The surface this antibody covered was mostly helical, with exposed leucines and methionines set among polar and charged side chains. It belonged to FlhD, a flagellar transcriptional regulator from Betaproteobacteria.

Here is the target sequence: MQANELTMEIKELNLTYLMLAQQMVRADKDMAIFRLGISKDIAEILGVLTPGQILKLSNSNMMLCRIRFDDSLVLGMLANYGKEKTMVQSHAAILLAGQPVEEIS

And here is the starting antibody Fv: VH: QVQLVQSGAEVKKPGSSVKVSCKASGYTSGYQFISWVRQAPGQGLEYLGIIFPTFNFPNYNEKFKGRVTITADKSTSTAYMELSSLRSEDTAVYYCARSVFSLESGTFGEHVWGQGTMVTVSS VL: DVVMTQSPLSLPVTLGQPASISCRSSQSLVDILGLIDLYWFQQRPGQSPRRLIYEASNRSSGVPDRFSGSGSGTDFTLKISRVEAEDVGVYYCMQSKTLNETFGQGTKLEIK

Predicted structure:
Amino acid sequence: MQANELTMEIKELNLTYLMLAQQMVRADKDMAIFRLGISKDIAEILGVLTPGQILKLSNSNMMLCRIRFDDSLVLGMLANYGKEKTMVQSHAAILLAGQPVEEIS
Amino acid sequence: QVQLVQSGAEVKKPGSSVKVSCKASGYTSGYQFISWVRQAPGQGLEYLGIIFPTFNFPNYNEKFKGRVTITADKSTSTAYMELSSLRSEDTAVYYCARSVFSLESGTFGEHVWGQGTMVTVSS
Amino acid sequence: DVVMTQSPLSLPVTLGQPASISCRSSQSLVDILGLIDLYWFQQRPGQSPRRLIYEASNRSSGVPDRFSGSGSGTDFTLKISRVEAEDVGVYYCMQSKTLNETFGQGTKLEIK
Repeated sequence: MQANELTMEIKELNLTYLMLAQQMVRADKDMAIFRLGISKDIAEILGVLTPGQILKLSNSNMMLCRIRFDDSLVLGMLANYGKEKTMVQSHAAILLAGQPVEEIS
Repeated sequence: QVQLVQSGAEVKKPGSSVKVSCKASGYTSGYQFISWVRQAPGQGLEYLGIIFPTFNFPNYNEKFKGRVTITADKSTSTAYMELSSLRSEDTAVYYCARSVFSLESGTFGEHVWGQGTMVTVSS
Repeated sequence: DVVMTQSPLSLPVTLGQPASISCRSSQSLVDILGLIDLYWFQQRPGQSPRRLIYEASNRSSGVPDRFSGSGSGTDFTLKISRVEAEDVGVYYCMQSKTLNETFGQGTKLEIK
């Protein structure tokens, strides 16, 4: 039961993530690429997924989103955020750290 | 059993708007979407659009180019489709349909249609 | 838009005999997930449509097993193994691979 409950939480997070990501891509594809940290090709796919396809894709035991705090710049910004209680720089740091990973591979 | 009950028939003049409601009985908290389809007299089926009420994100058939607005009110379990700038060729029966997806089973469950709403556009 | 073409458009059938309806799409209906986004609907006279088949070959709940769907890519078939009087109506295929879902023209099934 506990493992099944965690699997359900993962699937619900995947659904919410994909729905948000699609709306972000439709509103501003270039900004979505930076904010989500996805490739142009993935952004184009997300933009045209049907509701049924999003639901099927979200039905996975794997998290579709990943933590993006593996960049030292982003981690440094977040460590200072708690101490300074300012919001202004965290948006900029996320945009800079969100370069597409696919470009490197 | 889940049923979709639509608002009654309407007669409209060209250039006006119509808003059709679709109320679901036995509404659950599952992930569901409501689609809208129309059928002109003696003709086939034509898709208008779809909404996820949970996220309030509609998608529309490009053919209607901003004439259609689809909304949902979760508190009343009711979806709405509004078609503006009506023309005589918009005369049709307008249907809503509901699908439910279970994340637990990974499958779509019931697929239910409303009874239809006749909209007549005449001068 | 994906064009869905049904054949025949009119299908008179003798009670108890098999029936077969063809649907062809202008592009493959295999989506990015490898699923086939093809659906069959039945509309009995004076009634709302109901879904018979989803994902090309799966029967919806409550649909008799005399109905079956098959096909892949661009060519699809709905079969009724033994037509009954209640099967009279119009049958539609539909694709949901793209956001602008489209239906075939419909096939009117009648008892001779």

Every structure and binding outcome you will hear about was computed, and none was measured. Numbering runs sequentially along each chain. I will call antibody residues heavy or light, and all others belong to FlhD.

The first step paired heavy F57Y, in CDR-H2, with light L35D, in CDR-L1. The phenylalanine had rested on Met19 and Gln23, and the leucine on Lys56. With these replacements, the complex was predicted to form more readily. The tyrosine kept both neighbours and hydrogen-bonded to Arg26, while the aspartate formed a salt bridge with Lys56. Either polar pairing could have helped, and both replacements were carried forward.

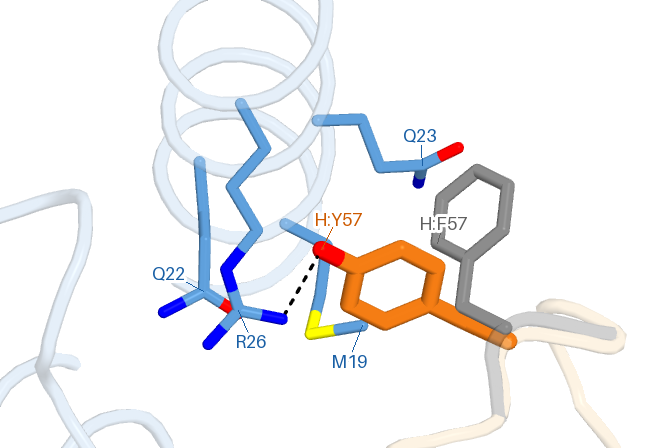
Heavy F57Y is shown with the old side chain gray, the new one orange, and target Met19, Gln22, Gln23 and Arg26 blue. These views use one predicted model apiece and draw its polar contacts as dashes; the text counts only contacts that most of the models share.

Next came light E55Q, at a CDR-L2 glutamate that also bridged to Lys56. The modelled interaction kept about the strength of the best design so far. The glutamine only grazed the lysine, so light Asp35 may have supplied enough negative charge. As with every tie, the replacement was set aside.

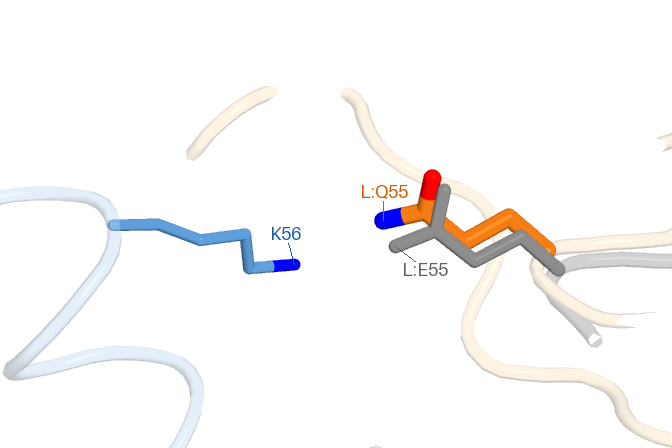
Light E55Q is shown beside target Lys56.

Heavy G106A added a methyl group in CDR-H3, where the glycine had scarcely reached Asn59. This variant roughly kept its predicted affinity. The alanine settled against Asn59, but so small a contact apparently added little.

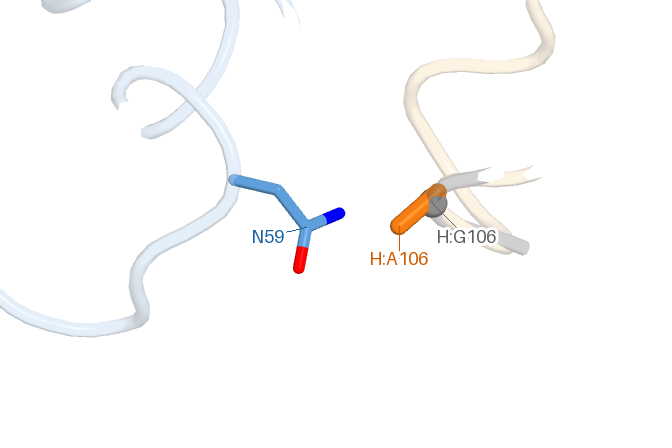
Heavy G106A is shown beside target Asn59.

The next step combined heavy F101Y with light D31L. The CDR-H3 phenylalanine had lain against Leu55 and Lys56, and the CDR-L1 aspartate had just brushed Gln53. Here the computed call was that binding was down, and the pair was dropped. The tyrosine kept the same partners and the leucine leaned on Gln53, but light Asp37 lost its hydrogen bond to that glutamine. That loss, or a hydroxyl in greasy surroundings, might have been the cost.

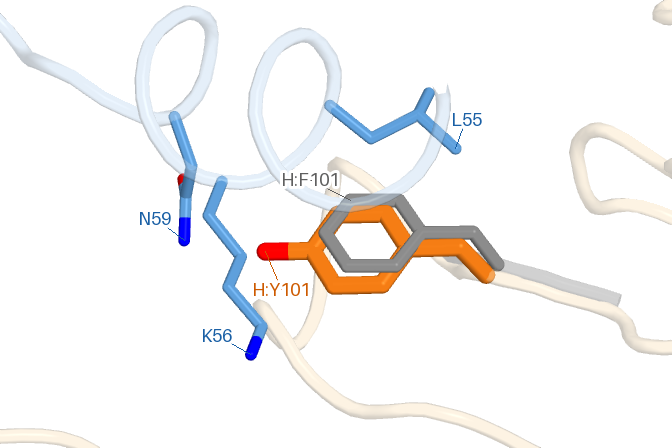
Heavy F101Y appears with target Leu55, Lys56 and Asn59.

Heavy F108N came with light L33D. The CDR-H3 ring had covered Gly52, Leu55 and Lys56, and the CDR-L1 leucine had touched Gln53, Lys56 and Leu57. Following these replacements, the complex showed impaired binding in the model, and neither was kept. The aspartate bridged to Lys56, but the asparagine found no lasting partner, and light Asp37 and light Lys97 lost their hydrogen bonds to Gln53, although light Asp31 gained one. The new polar contacts probably could not repay the lost hydrophobic cover.

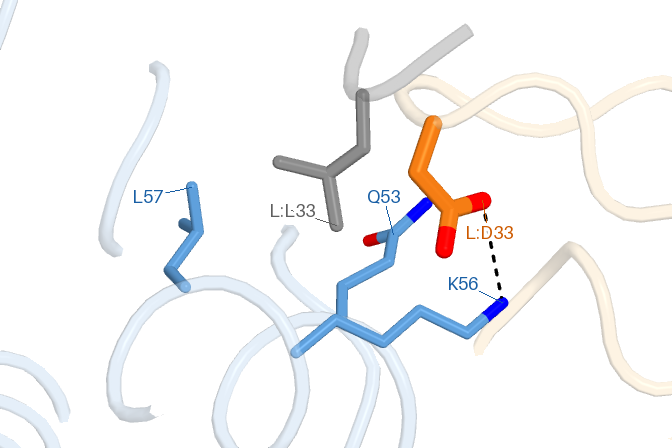
Light L33D appears with target Gln53, Lys56 and Leu57.

Heavy Y57N exchanged the tyrosine that spanned Met19, Gln23 and Arg26. The prediction left the binder about as potent as the best design so far. The asparagine touched only Met19, suggesting that neither the ring nor its hydrogen bond was essential.

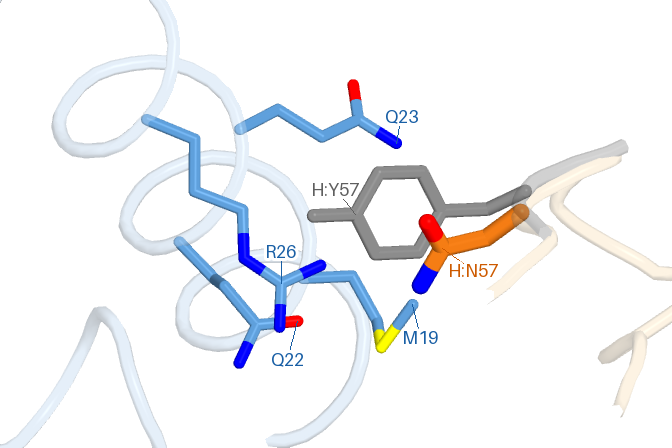
Heavy Y57N is drawn with target Met19, Gln22, Gln23 and Arg26.

With that tyrosine still in place, heavy Y57N was tried again alongside light K97L, at a CDR-L3 lysine whose backbone bonded to Gln53. The complex was expected to form about as readily as before. This time the asparagine hydrogen-bonded to Gln22 and Arg26. The leucine preserved the backbone bond, which presumably did not need a lysine side chain.

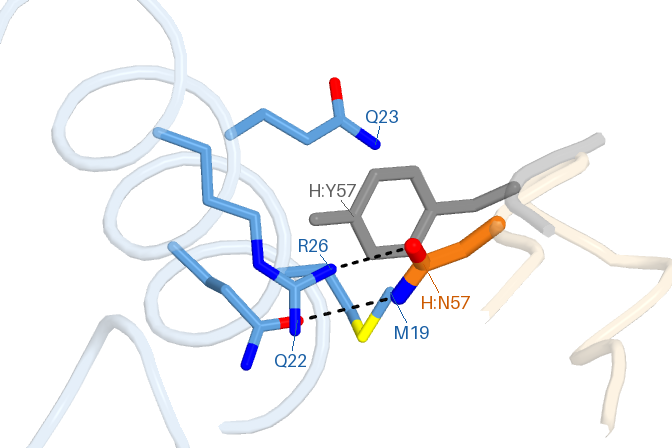
Heavy Y57N is seen among target Met19, Gln22, Gln23 and Arg26.

Heavy F55L changed a CDR-H2 ring that lay across Leu15, Thr16 and Met19. The computed interaction lost strength against the best design so far, so the phenylalanine stayed. The leucine reached only Met19 and was probably too small to cover that stretch of helix.

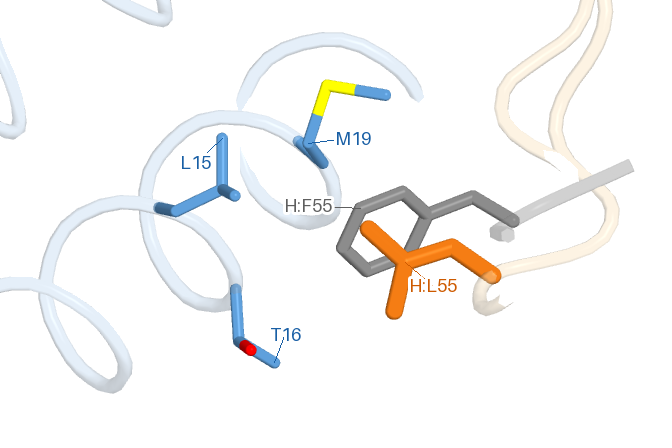
Heavy F55L is shown with target Leu15, Thr16 and Met19.

Heavy L103F altered a CDR-H3 leucine that touched Met8, Lys11 and Glu12, with a backbone hydrogen bond to Lys11. The variant gained predicted affinity and became the best design so far. The phenylalanine kept Met8 and Lys11, left Glu12, and reached Ser58 and Asn59, with the backbone bond moving to Asn59. The larger side chain likely did better at spanning these two segments of FlhD.

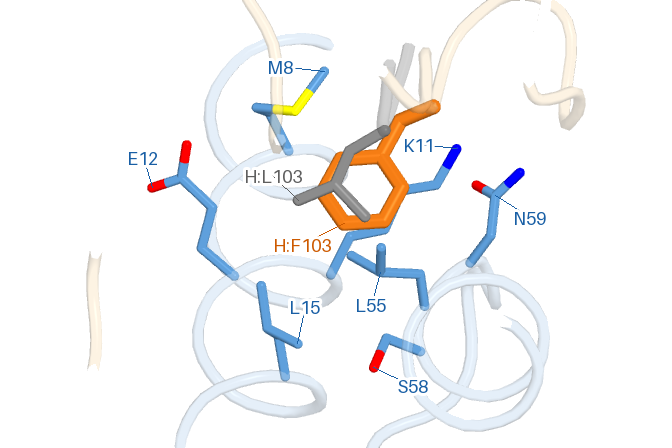
Heavy L103F appears among target Met8, Lys11, Glu12, Ser58 and Asn59.

In CDR-H1, heavy G30K came with heavy F33L. The glycine had made no consistent contact, and the phenylalanine had sat on Pro51 and Leu55. The call was that predicted binding was up by a large margin, and both were carried forward. The lysine formed a salt bridge with Glu12, while the leucine kept the ring's partners. The charge pair was a plausible explanation, but the leucine may also have fitted better, and neither was tried alone.

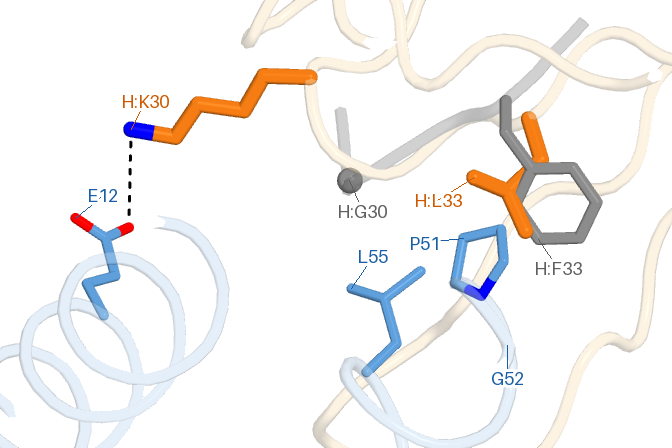
Heavy G30K and heavy F33L appear with target Glu12, Pro51, Gly52 and Leu55.

Heavy F52D and heavy F101I followed. The first ring, in CDR-H2, had contacted Leu15, Met19 and Leu55, and the second Leu55, Lys56 and Asn59. After this step, the modelled complex showed severely impaired binding, and both rings stayed. The aspartate retained only Met19 and the isoleucine only Leu55, while heavy Lys30 lost its salt bridge. A charge on a hydrophobic patch was probably costly, though the isoleucine may have shared the blame.

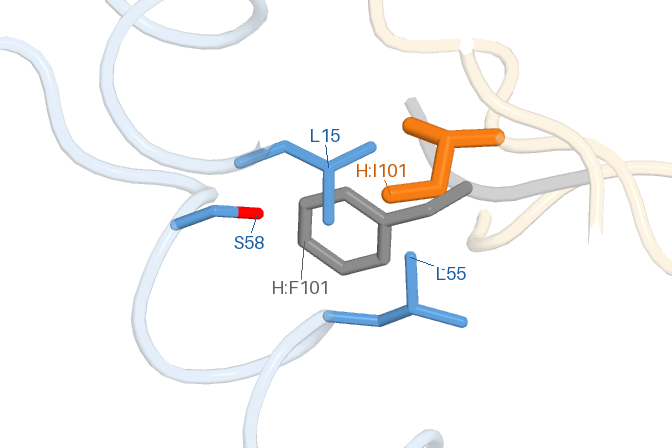
Heavy F101I is shown with target Leu15, Leu55 and Ser58, with the old binder laid onto the new pose.

Light E55D shortened the glutamate paired with Lys56. By prediction, it left the binder about as potent as the best design so far. The aspartate kept the salt bridge and light Asp37 formed another, but the lysine seemed well supplied with acids already.

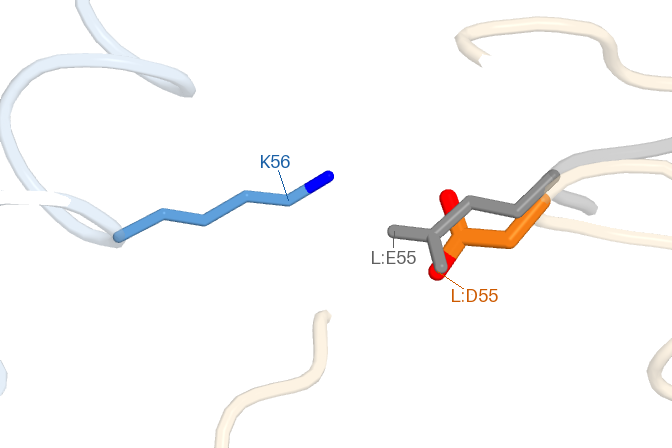
Light E55D is drawn beside target Lys56.

Heavy L33M was paired with heavy F108D. The leucine had touched Pro51 and Leu55, and the phenylalanine Gly52, Leu55 and Lys56. The complex was predicted to form less readily, and the pair was discarded. The methionine added Gly52, while the aspartate held on to nothing. Losing this ring had now twice accompanied a decline, which suggested that it mattered, although it was never replaced alone.

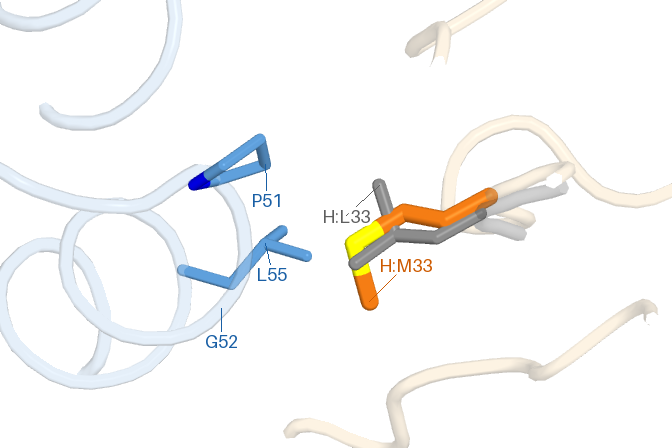
Heavy L33M appears with target Pro51, Gly52 and Leu55.

Heavy F103W came with light E55G. The phenylalanine had spanned Met8, Lys11, Ser58 and Asn59, and the glutamate had bridged to Lys56. The interaction roughly held the computed strength of the best design so far. The tryptophan added Leu15 and Leu55, the glycine lost touch with FlhD, and light Asp37 bridged to Lys56. Both replacements may have been neutral, or their effects may have cancelled.

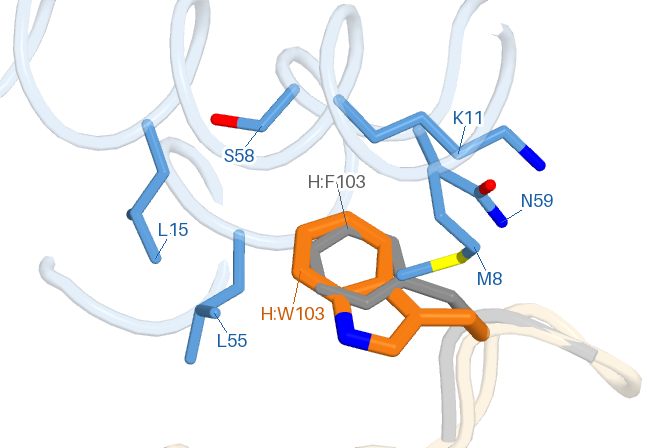
Heavy F103W is seen among target Met8, Lys11, Leu15, Leu55, Ser58 and Asn59.

Heavy F52W enlarged the ring lying on Leu15, Met19 and Leu55. The variant lost predicted affinity and was not kept. The tryptophan held those partners and added Ile54, but heavy Phe55 slipped off Thr16 and heavy Tyr57 no longer rested against Arg26. The extra bulk may have disturbed its neighbours in the loop.

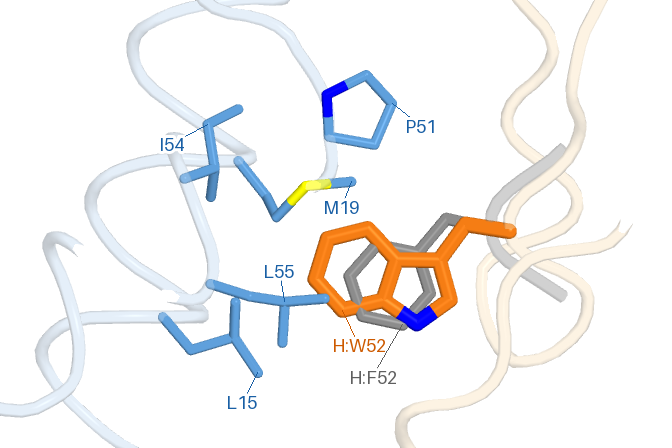
Heavy F52W is shown with target Leu15, Met19, Pro51, Ile54 and Leu55.

The best design overall carried heavy G30K, F33L, F57Y and L103F together with light L35D, and it was predicted to bind far better than the start.

Here is its sequence: VH: QVQLVQSGAEVKKPGSSVKVSCKASGYTSKYQLISWVRQAPGQGLEYLGIIFPTFNYPNYNEKFKGRVTITADKSTSTAYMELSSLRSEDTAVYYCARSVFSFESGTFGEHVWGQGTMVTVSS VL: DVVMTQSPLSLPVTLGQPASISCRSSQSLVDILGDIDLYWFQQRPGQSPRRLIYEASNRSSGVPDRFSGSGSGTDFTLKISRVEAEDVGVYYCMQSKTLNETFGQGTKLEIK

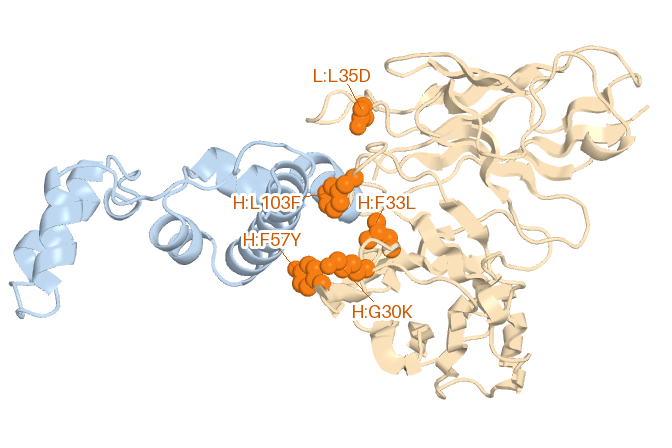
The whole final complex is shown with FlhD pale blue, the antibody pale orange, and the side chains that differ from the start as orange spheres.

So what did this target want from a binder? The predictions favored a hydrophobic centre, with phenylalanines at heavy 52 and 55 over Leu15 and Met19, and another at heavy 103 reaching from Met8 to Asn59. They also favored keeping phenylalanines at heavy 101 and 108 over Leu55 and Lys56, although that evidence came only from paired replacements.

Around that centre, the favored designs offered complementary charges: a lysine at heavy 30 for Glu12, accompanied by leucine at heavy 33, and an aspartate at light 35 for Lys56. They also preserved the hydrogen bonds from light Asp37 and the light 97 backbone to Gln53. Heavy 57 and 106 and light 55 and 97 tolerated the alternatives tried. The predictions argued against shrinking heavy 55, against enlarging heavy 52 and, less directly, against trading the central rings for small polar or acidic side chains.